Mutations in an antibody Fv modelled against a DUF4351 domain-containing protein

The target is a DUF4351 domain-containing protein from Actinomycetes, and the sequence used may be a single domain of it. The site is a helical surface rich in acidic side chains. The binder is an antibody Fv of 223 residues. All structures and binding outcomes here are computational estimates, and none has been measured.

Target sequence: MSVDLSFFRSETSQRLRAEGRAEGRAEDVLLILDTRGIEVPDAARERIASCTDLDELRTWLTRAVTATTADDLFTEPEA

Starting Fv: VH: QVQLQQPGTDLVKPGASVKLSCKASGYRFTVNYMHWVKQRPGQGLEWIGNILPLSGRVNQNEKFKNKATLTVDKSSSTAYMHLSSLTSEDSAVYYCAIRMVSGGYWGQGTTLTVSS VL: DIVMTQSQKFMSTSVGDRVSVTCKASQNVGSDLAWYQQKPGQSPKALIYSATNRYSGVPDRFTGSGSGTDFTLTISDVQSEDLTEYFCEQHYSLPYTFGGGTKLEIK

Co-folded model of the target and the binder:
Amino acid sequence: MSVDLSFFRSETSQRLRAEGRAEGRAEDVLLILDTRGIEVPDAARERIASCTDLDELRTWLTRAVTATTADDLFTEPEA
Amino acid sequence: QVQLQQPGTDLVKPGASVKLSCKASGYRFTVNYMHWVKQRPGQGLEWIGNILPLSGRVNQNEKFKNKATLTVDKSSSTAYMHLSSLTSEDSAVYYCAIRMVSGGYWGQGTTLTVSS
Amino acid sequence: DIVMTQSQKFMSTSVGDRVSVTCKASQNVGSDLAWYQQKPGQSPKALIYSATNRYSGVPDRFTGSGSGTDFTLTISDVQSEDLTEYFCEQHYSLPYTFGGGTKLEIK
């Protein structure tokens, strides 16, 4: 009984593409903050850069447009 | 493992220019500022400036504004510093460095000698 | 520019002693202060970040203290390999600046 190698290649390919999207979105968050002149401490920078959750990164991307500090990304806005 | 590789030495004539390199590996190059530091024998360390490879944004010590130009090549994960109009005052060891939560990492330094 | 002053260029000590290297900033730099060790012919090695925190792999005998303008690197139980040069660096505001260095020598 042989293992279906196309299954492994397809799952690996989808994972690599998801990792690439997360890396790209994290870079976009950091680019927005840099362009706006928002100081990003090393810990916050590493947290953003290493995030693999695309939904969380989308949230941070949206918040980066109006953030005044890096911590604003990680804090729910007041309703 | 984080590594910053620099050529060990360079010998140049006064008035010439040189482009120093720093090849990075073991971390995400695009999102970390690359710093450049000068050390003359018996002198302290002087911060020259930094560059964020993601945006190309440069922050530079005004003392070096007309001396040093910082660039990156993201595709090769290599940072460059171009030094112009060289004089004996430019003879020094030049380091590249990064600061991360995991550590502060420095290249081995390039010893630049400006000699007629 | 913020001037970082290490008033002692040289300090004599013995193996097993406790020694303190001082660094004074000309303006408040909060805790944006790092300490480096540099052995002859080598690149600097980062010891302390945020004024008080050891990087991973740095021996417990190295302790950073202070905030604002007055900072201290204390080496307890000095080892022979510690007899080298130490300098501070502020990264609170541009341009970042280094102290002039303090060399620890055998007494």

Numbering is sequential along each chain, with no antibody scheme applied. The site comprises target E23, E27, L30, L31, D34, D42, A43, R45, E46 and A49. In the starting model, VH CDR-H1 meets target E23, E27, L30, R45 and A49, CDR-H2 covers the stretch from E27 to D34, and CDR-H3 rests on D42, A43 and E46. Each candidate is made from and compared with the parent, the best design up to that point.

With VL V29I, the Fv is predicted to bind about as strongly as the parent. Neither valine nor isoleucine at this CDR-L1 position keeps a steady contact with the target, so the extra carbon has no evident role in binding. The parent is retained.

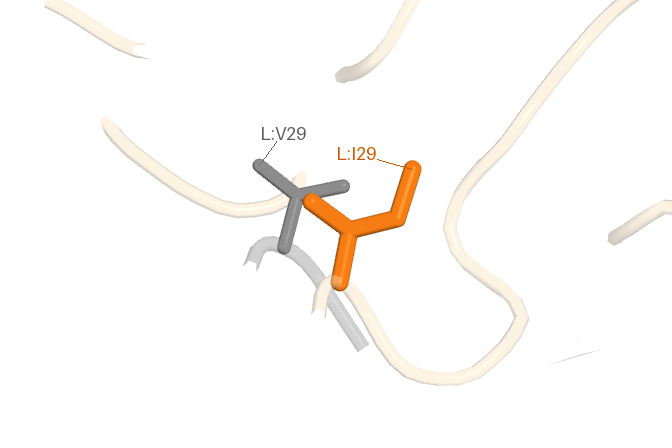
VL V29I, with no target residue near enough to draw; close-ups show the old side chain in gray, the new one in orange and target residues in blue. Each close-up shows one of several predicted models, with close polar atoms joined by dashes; the text follows the consensus of the predictions, so the two can differ.

For VH N32D, predicted affinity declines from the parent. N32, in CDR-H1, only grazes target R45, and the aspartate candidate has no reliably modelled position on the target. Although aspartate could in principle pair with that arginine, its negative charge is probably unwelcome beside target E46. The mutation is dropped.

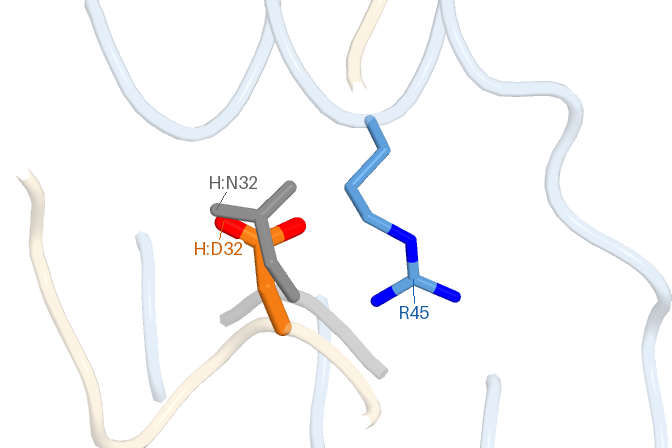
VH N32D laid onto the parent's pose, with target R45.

Relative to the parent, VH L54N gives a far poorer predicted binder. L54, in CDR-H2, lies against target E27, L30 and L31, and with asparagine the complex cannot be modelled with confidence. A polar amide is likely a poor replacement for a side chain that covers exposed leucines, and L54 stays.

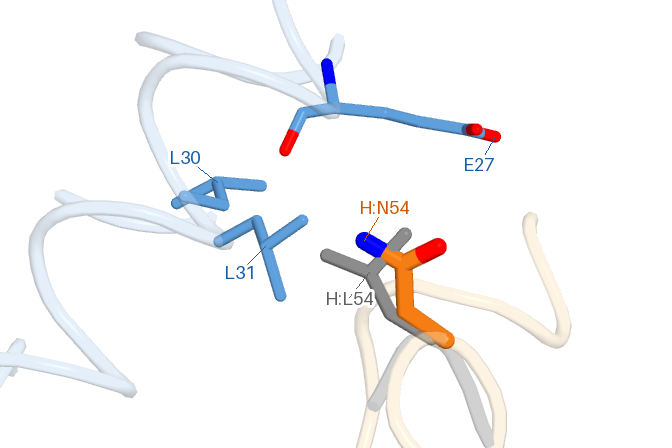
VH L54N laid onto the parent's pose, with target E27, L30 and L31.

A candidate carrying VH S55N is expected to bind much less strongly. The CDR-H2 serine hydrogen-bonds to target D34, whereas the asparagine candidate yields no dependable binding geometry. Asparagine can also donate a hydrogen bond, which suggests that the small size of serine matters here. The candidate is set aside.

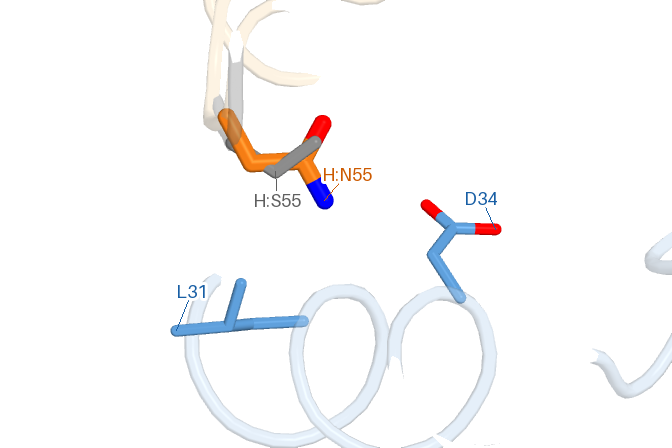
VH S55N with target L31 and D34.

The affinity estimate for VH L54R falls below the parent's, though less steeply than for asparagine. The leucine's packing on target E27, L30 and L31 again gives way to an uncertain placement. Arginine's long stem and positive charge may partly suit this acidic neighborhood, but both substitutions point to a preference for a nonpolar side chain. The parent is unchanged.

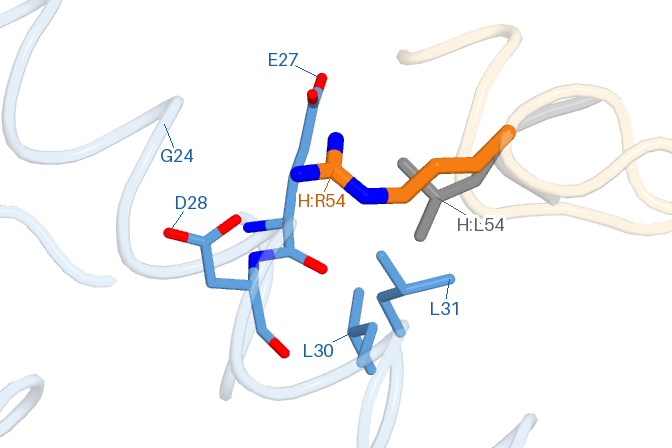
VH L54R laid onto the parent's pose, with target G24, E27, D28, L30 and L31.

Against the parent, VH S55Q makes the Fv a much poorer binder in the prediction. No trustworthy complex emerges to show a replacement for the serine's hydrogen bond to target D34. Glutamine is longer still than asparagine and may not fit so close to the helix, so S55 is kept.

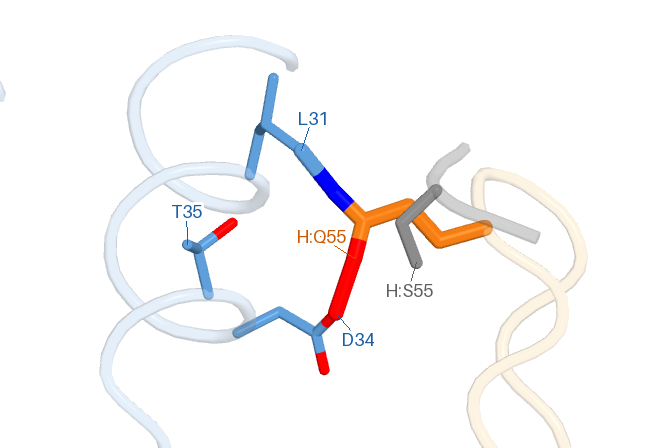
VH S55Q with target L31, D34 and T35.

If VH V101P is introduced, binding is predicted to be far weaker. V101, in CDR-H3, nestles against target D42, A43 and E46, and its backbone hydrogen-bonds to E46. The proline candidate cannot be placed reliably. Proline lacks a backbone NH and restricts loop shape, and either property could disturb this fit. It is not carried forward.

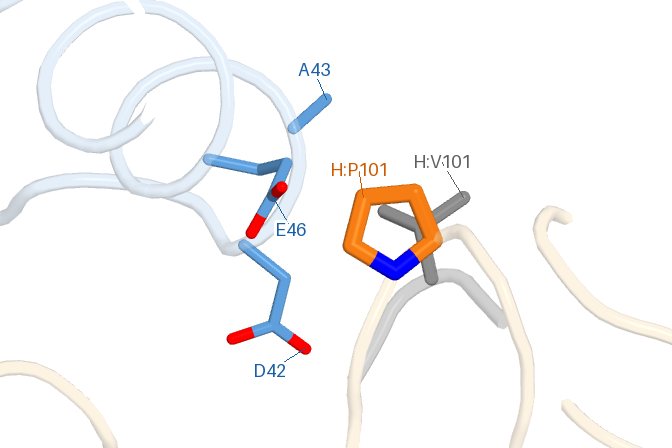
VH V101P with target D42, A43 and E46.

Computed affinity for VH V101K shows a large decline from the parent. Lysine keeps the backbone NH and offers a charge complementary to target D42 and E46, yet it too leaves the binding geometry unresolved. Together with proline, it suggests that the close packing of valine is hard to replace. V101 remains.

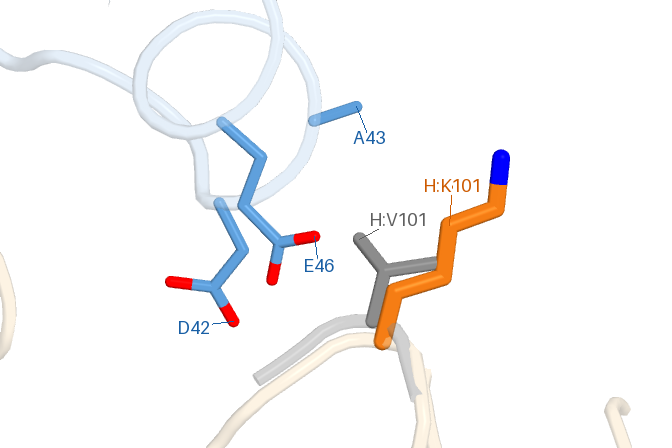
VH V101K laid onto the parent's pose, with target D42, A43 and E46.

Relative to the parent, VH M100R produces a better predicted binder. The CDR-H3 methionine simply lies against target E46, while arginine preserves that packing and adds a salt bridge. A similarly long, flexible side chain ending in a positive charge appears well matched to the glutamate. This candidate becomes the parent.

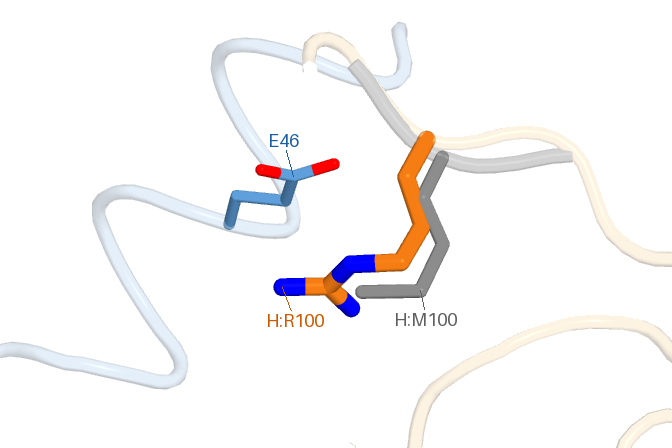
VH M100R with target E46.

With VH N32Y added, the Fv is expected to bind more strongly. Where asparagine only brushes target R45, tyrosine packs against R45 and E46 and hydrogen-bonds to E46. Elsewhere, VH V31 loses its packing on target A49, VH R100 its packing on E46, and VH V101 its backbone hydrogen bond to E46. The broad ring and its hydroxyl apparently outweigh these losses without bringing the negative charge of aspartate. The new parent carries VH N32Y/M100R.

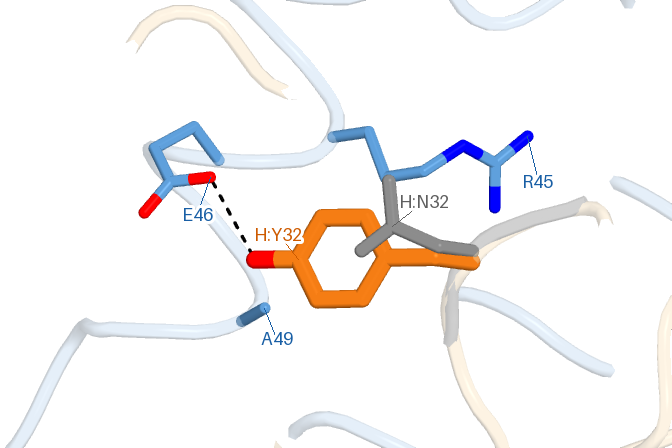
VH N32Y with target R45, E46 and A49.

For VH R28L, predicted affinity improves on the parent. In the current parent, this CDR-H1 arginine packs against target E23, forms a salt bridge with it and hydrogen-bonds to the backbone of A49. Leucine gives up the polar bonds and lies against E23 and E27. New packing also appears between VH T30 and target E27, VH Y32 and target A49, and VH V101 and target E46. The shorter side chain may let the loops settle closer, which could be worth more than the salt bridge. The mutation is carried forward.

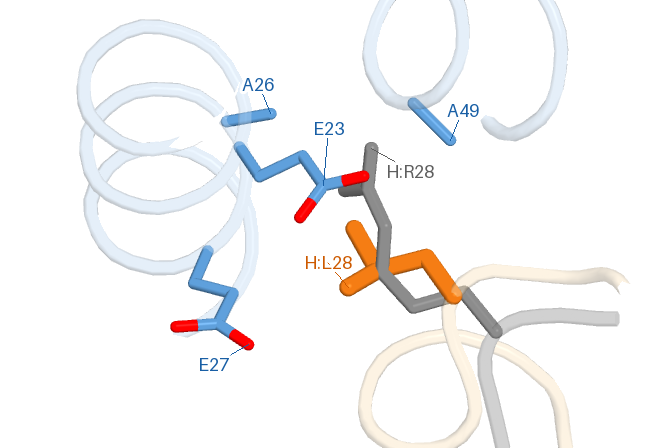
VH R28L with target E23, A26, E27 and A49.

Compared with this parent, VL S31N gives a roughly equivalent predicted binder. Neither residue at this CDR-L1 position engages the target consistently. The packing of VH T30 on target E27 disappears, with no clear effect on the outcome. The parent is retained.

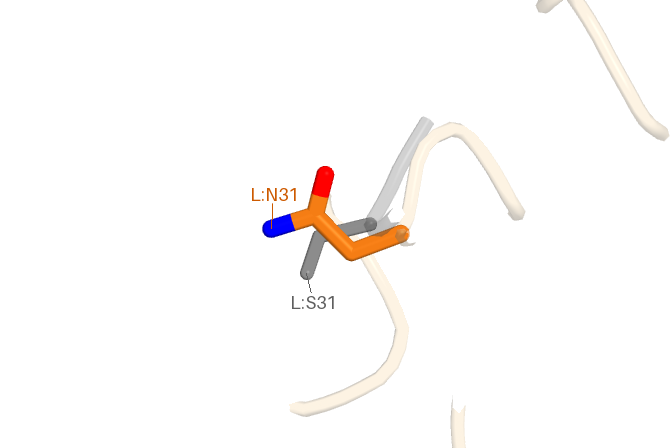
VL S31N, with no target residue near enough to draw.

A candidate with VH V31I is predicted to bind far less strongly. Isoleucine keeps the valine's packing on target E27 and L30 and its backbone hydrogen bond to R45, and it also reaches A49. VH T30 no longer packs on E27, but the preceding candidate tolerates that loss. The contacts therefore do not explain the decline, although crowding is possible. V31 stays.

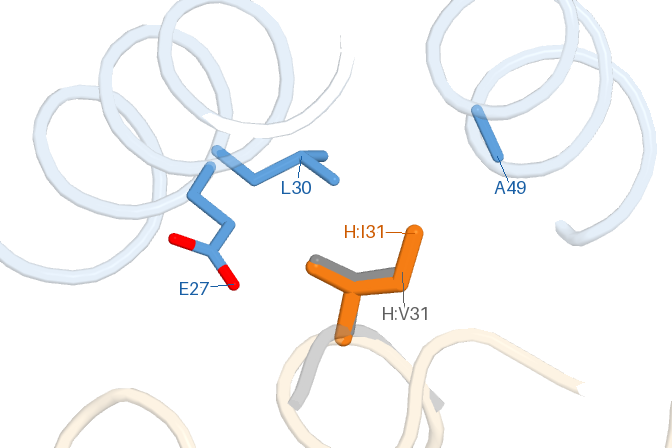
VH V31I with target E27, L30 and A49.

The affinity estimate for VH R100H drops far below the parent's. The salt bridge to target E46 becomes a hydrogen bond, while VH R99 gains packing on target D42 and VH V101 loses it. Histidine is shorter and mostly uncharged at neutral pH, so this result, like the one for methionine, suggests that the position benefits from a long, positive side chain. R100 is kept.

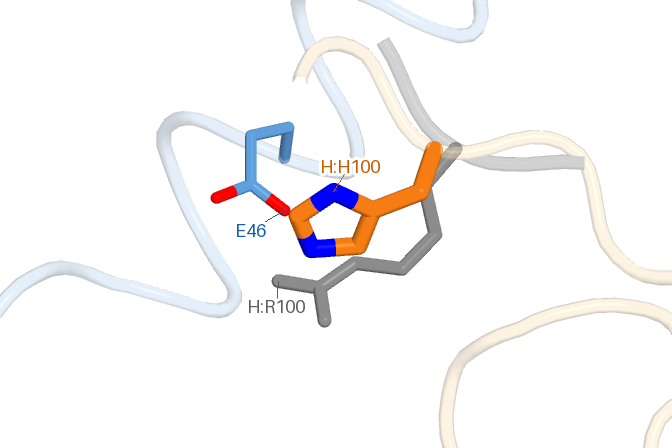
VH R100H with target E46.

Applied to the present parent, VL V29I yields an approximately equivalent predicted binder. The position again has no steady target contact with either residue, and VH T30 loses its packing on target E27 without evident cost. The mutation is not adopted.

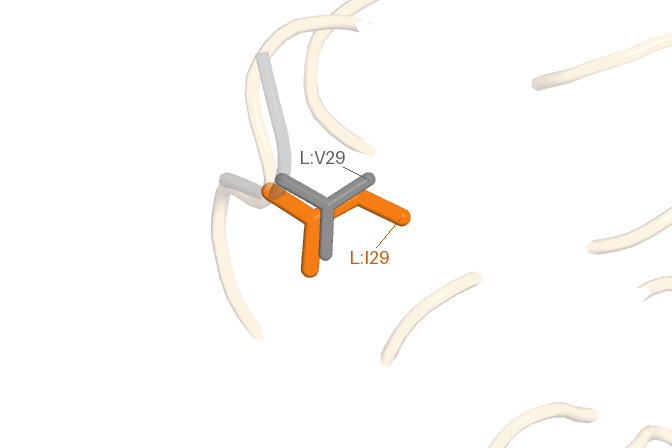
VL V29I in the updated parent, with no target residue near enough to draw.

If the parent receives VH S55I, it is expected to bind much less strongly. Isoleucine has no hydroxyl to offer target D34, and the candidate has no reliable modelled placement. Since both amides also fare badly, added bulk is the likely common problem at this position. The parent stands.

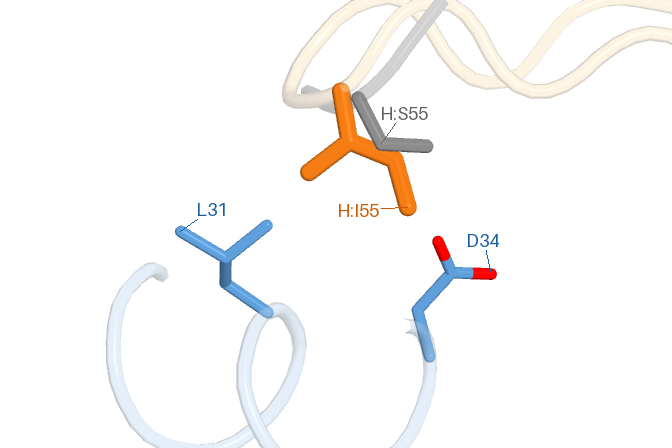
VH S55I laid onto the parent's pose, with target L31 and D34.

The best design overall carries VH R28L/N32Y/M100R with VL unchanged. It is predicted to bind far better than the starting Fv, and its interface is modelled with confidence.

Final Fv: VH: QVQLQQPGTDLVKPGASVKLSCKASGYLFTVYYMHWVKQRPGQGLEWIGNILPLSGRVNQNEKFKNKATLTVDKSSSTAYMHLSSLTSEDSAVYYCAIRRVSGGYWGQGTTLTVSS VL: DIVMTQSQKFMSTSVGDRVSVTCKASQNVGSDLAWYQQKPGQSPKALIYSATNRYSGVPDRFTGSGSGTDFTLTISDVQSEDLTEYFCEQHYSLPYTFGGGTKLEIK

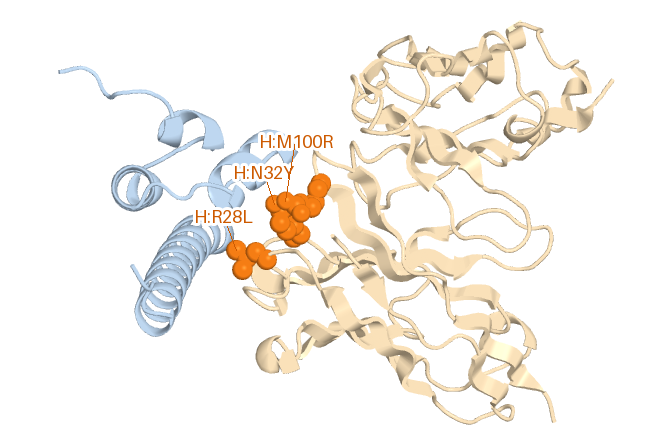
The final complex, with the target in pale blue, the Fv in pale orange and the side chains that differ from the start as orange spheres.

The predictions favor an interface carried by the VH loops, combining close packing with selectively placed charge. In CDR-H1, they favor leucine at VH 28 against target E23 and E27, valine at VH 31 against E27 and L30, and tyrosine at VH 32 across R45, E46 and A49. In CDR-H2, they favor a nonpolar leucine at VH 54 over target L30 and L31, and a small serine at VH 55 bonding to D34. In CDR-H3, they favor arginine at VH 100 paired with target E46, and a compact valine at VH 101 against D42 and E46. VH T30, Y33, L52 and R57 also contact target E27, R45, D34 and D34, respectively, but are not varied here.

The predictions disfavor larger side chains at VH 31 and 55, an acid at 32, polar residues at 54, histidine at 100, and proline or lysine at 101, while the CDR-L1 mutations make little difference. Despite the acidity of the site, positive charge is not favored everywhere: it improves predicted binding at VH 100, but aliphatic side chains do better at VH 28, 54 and 101.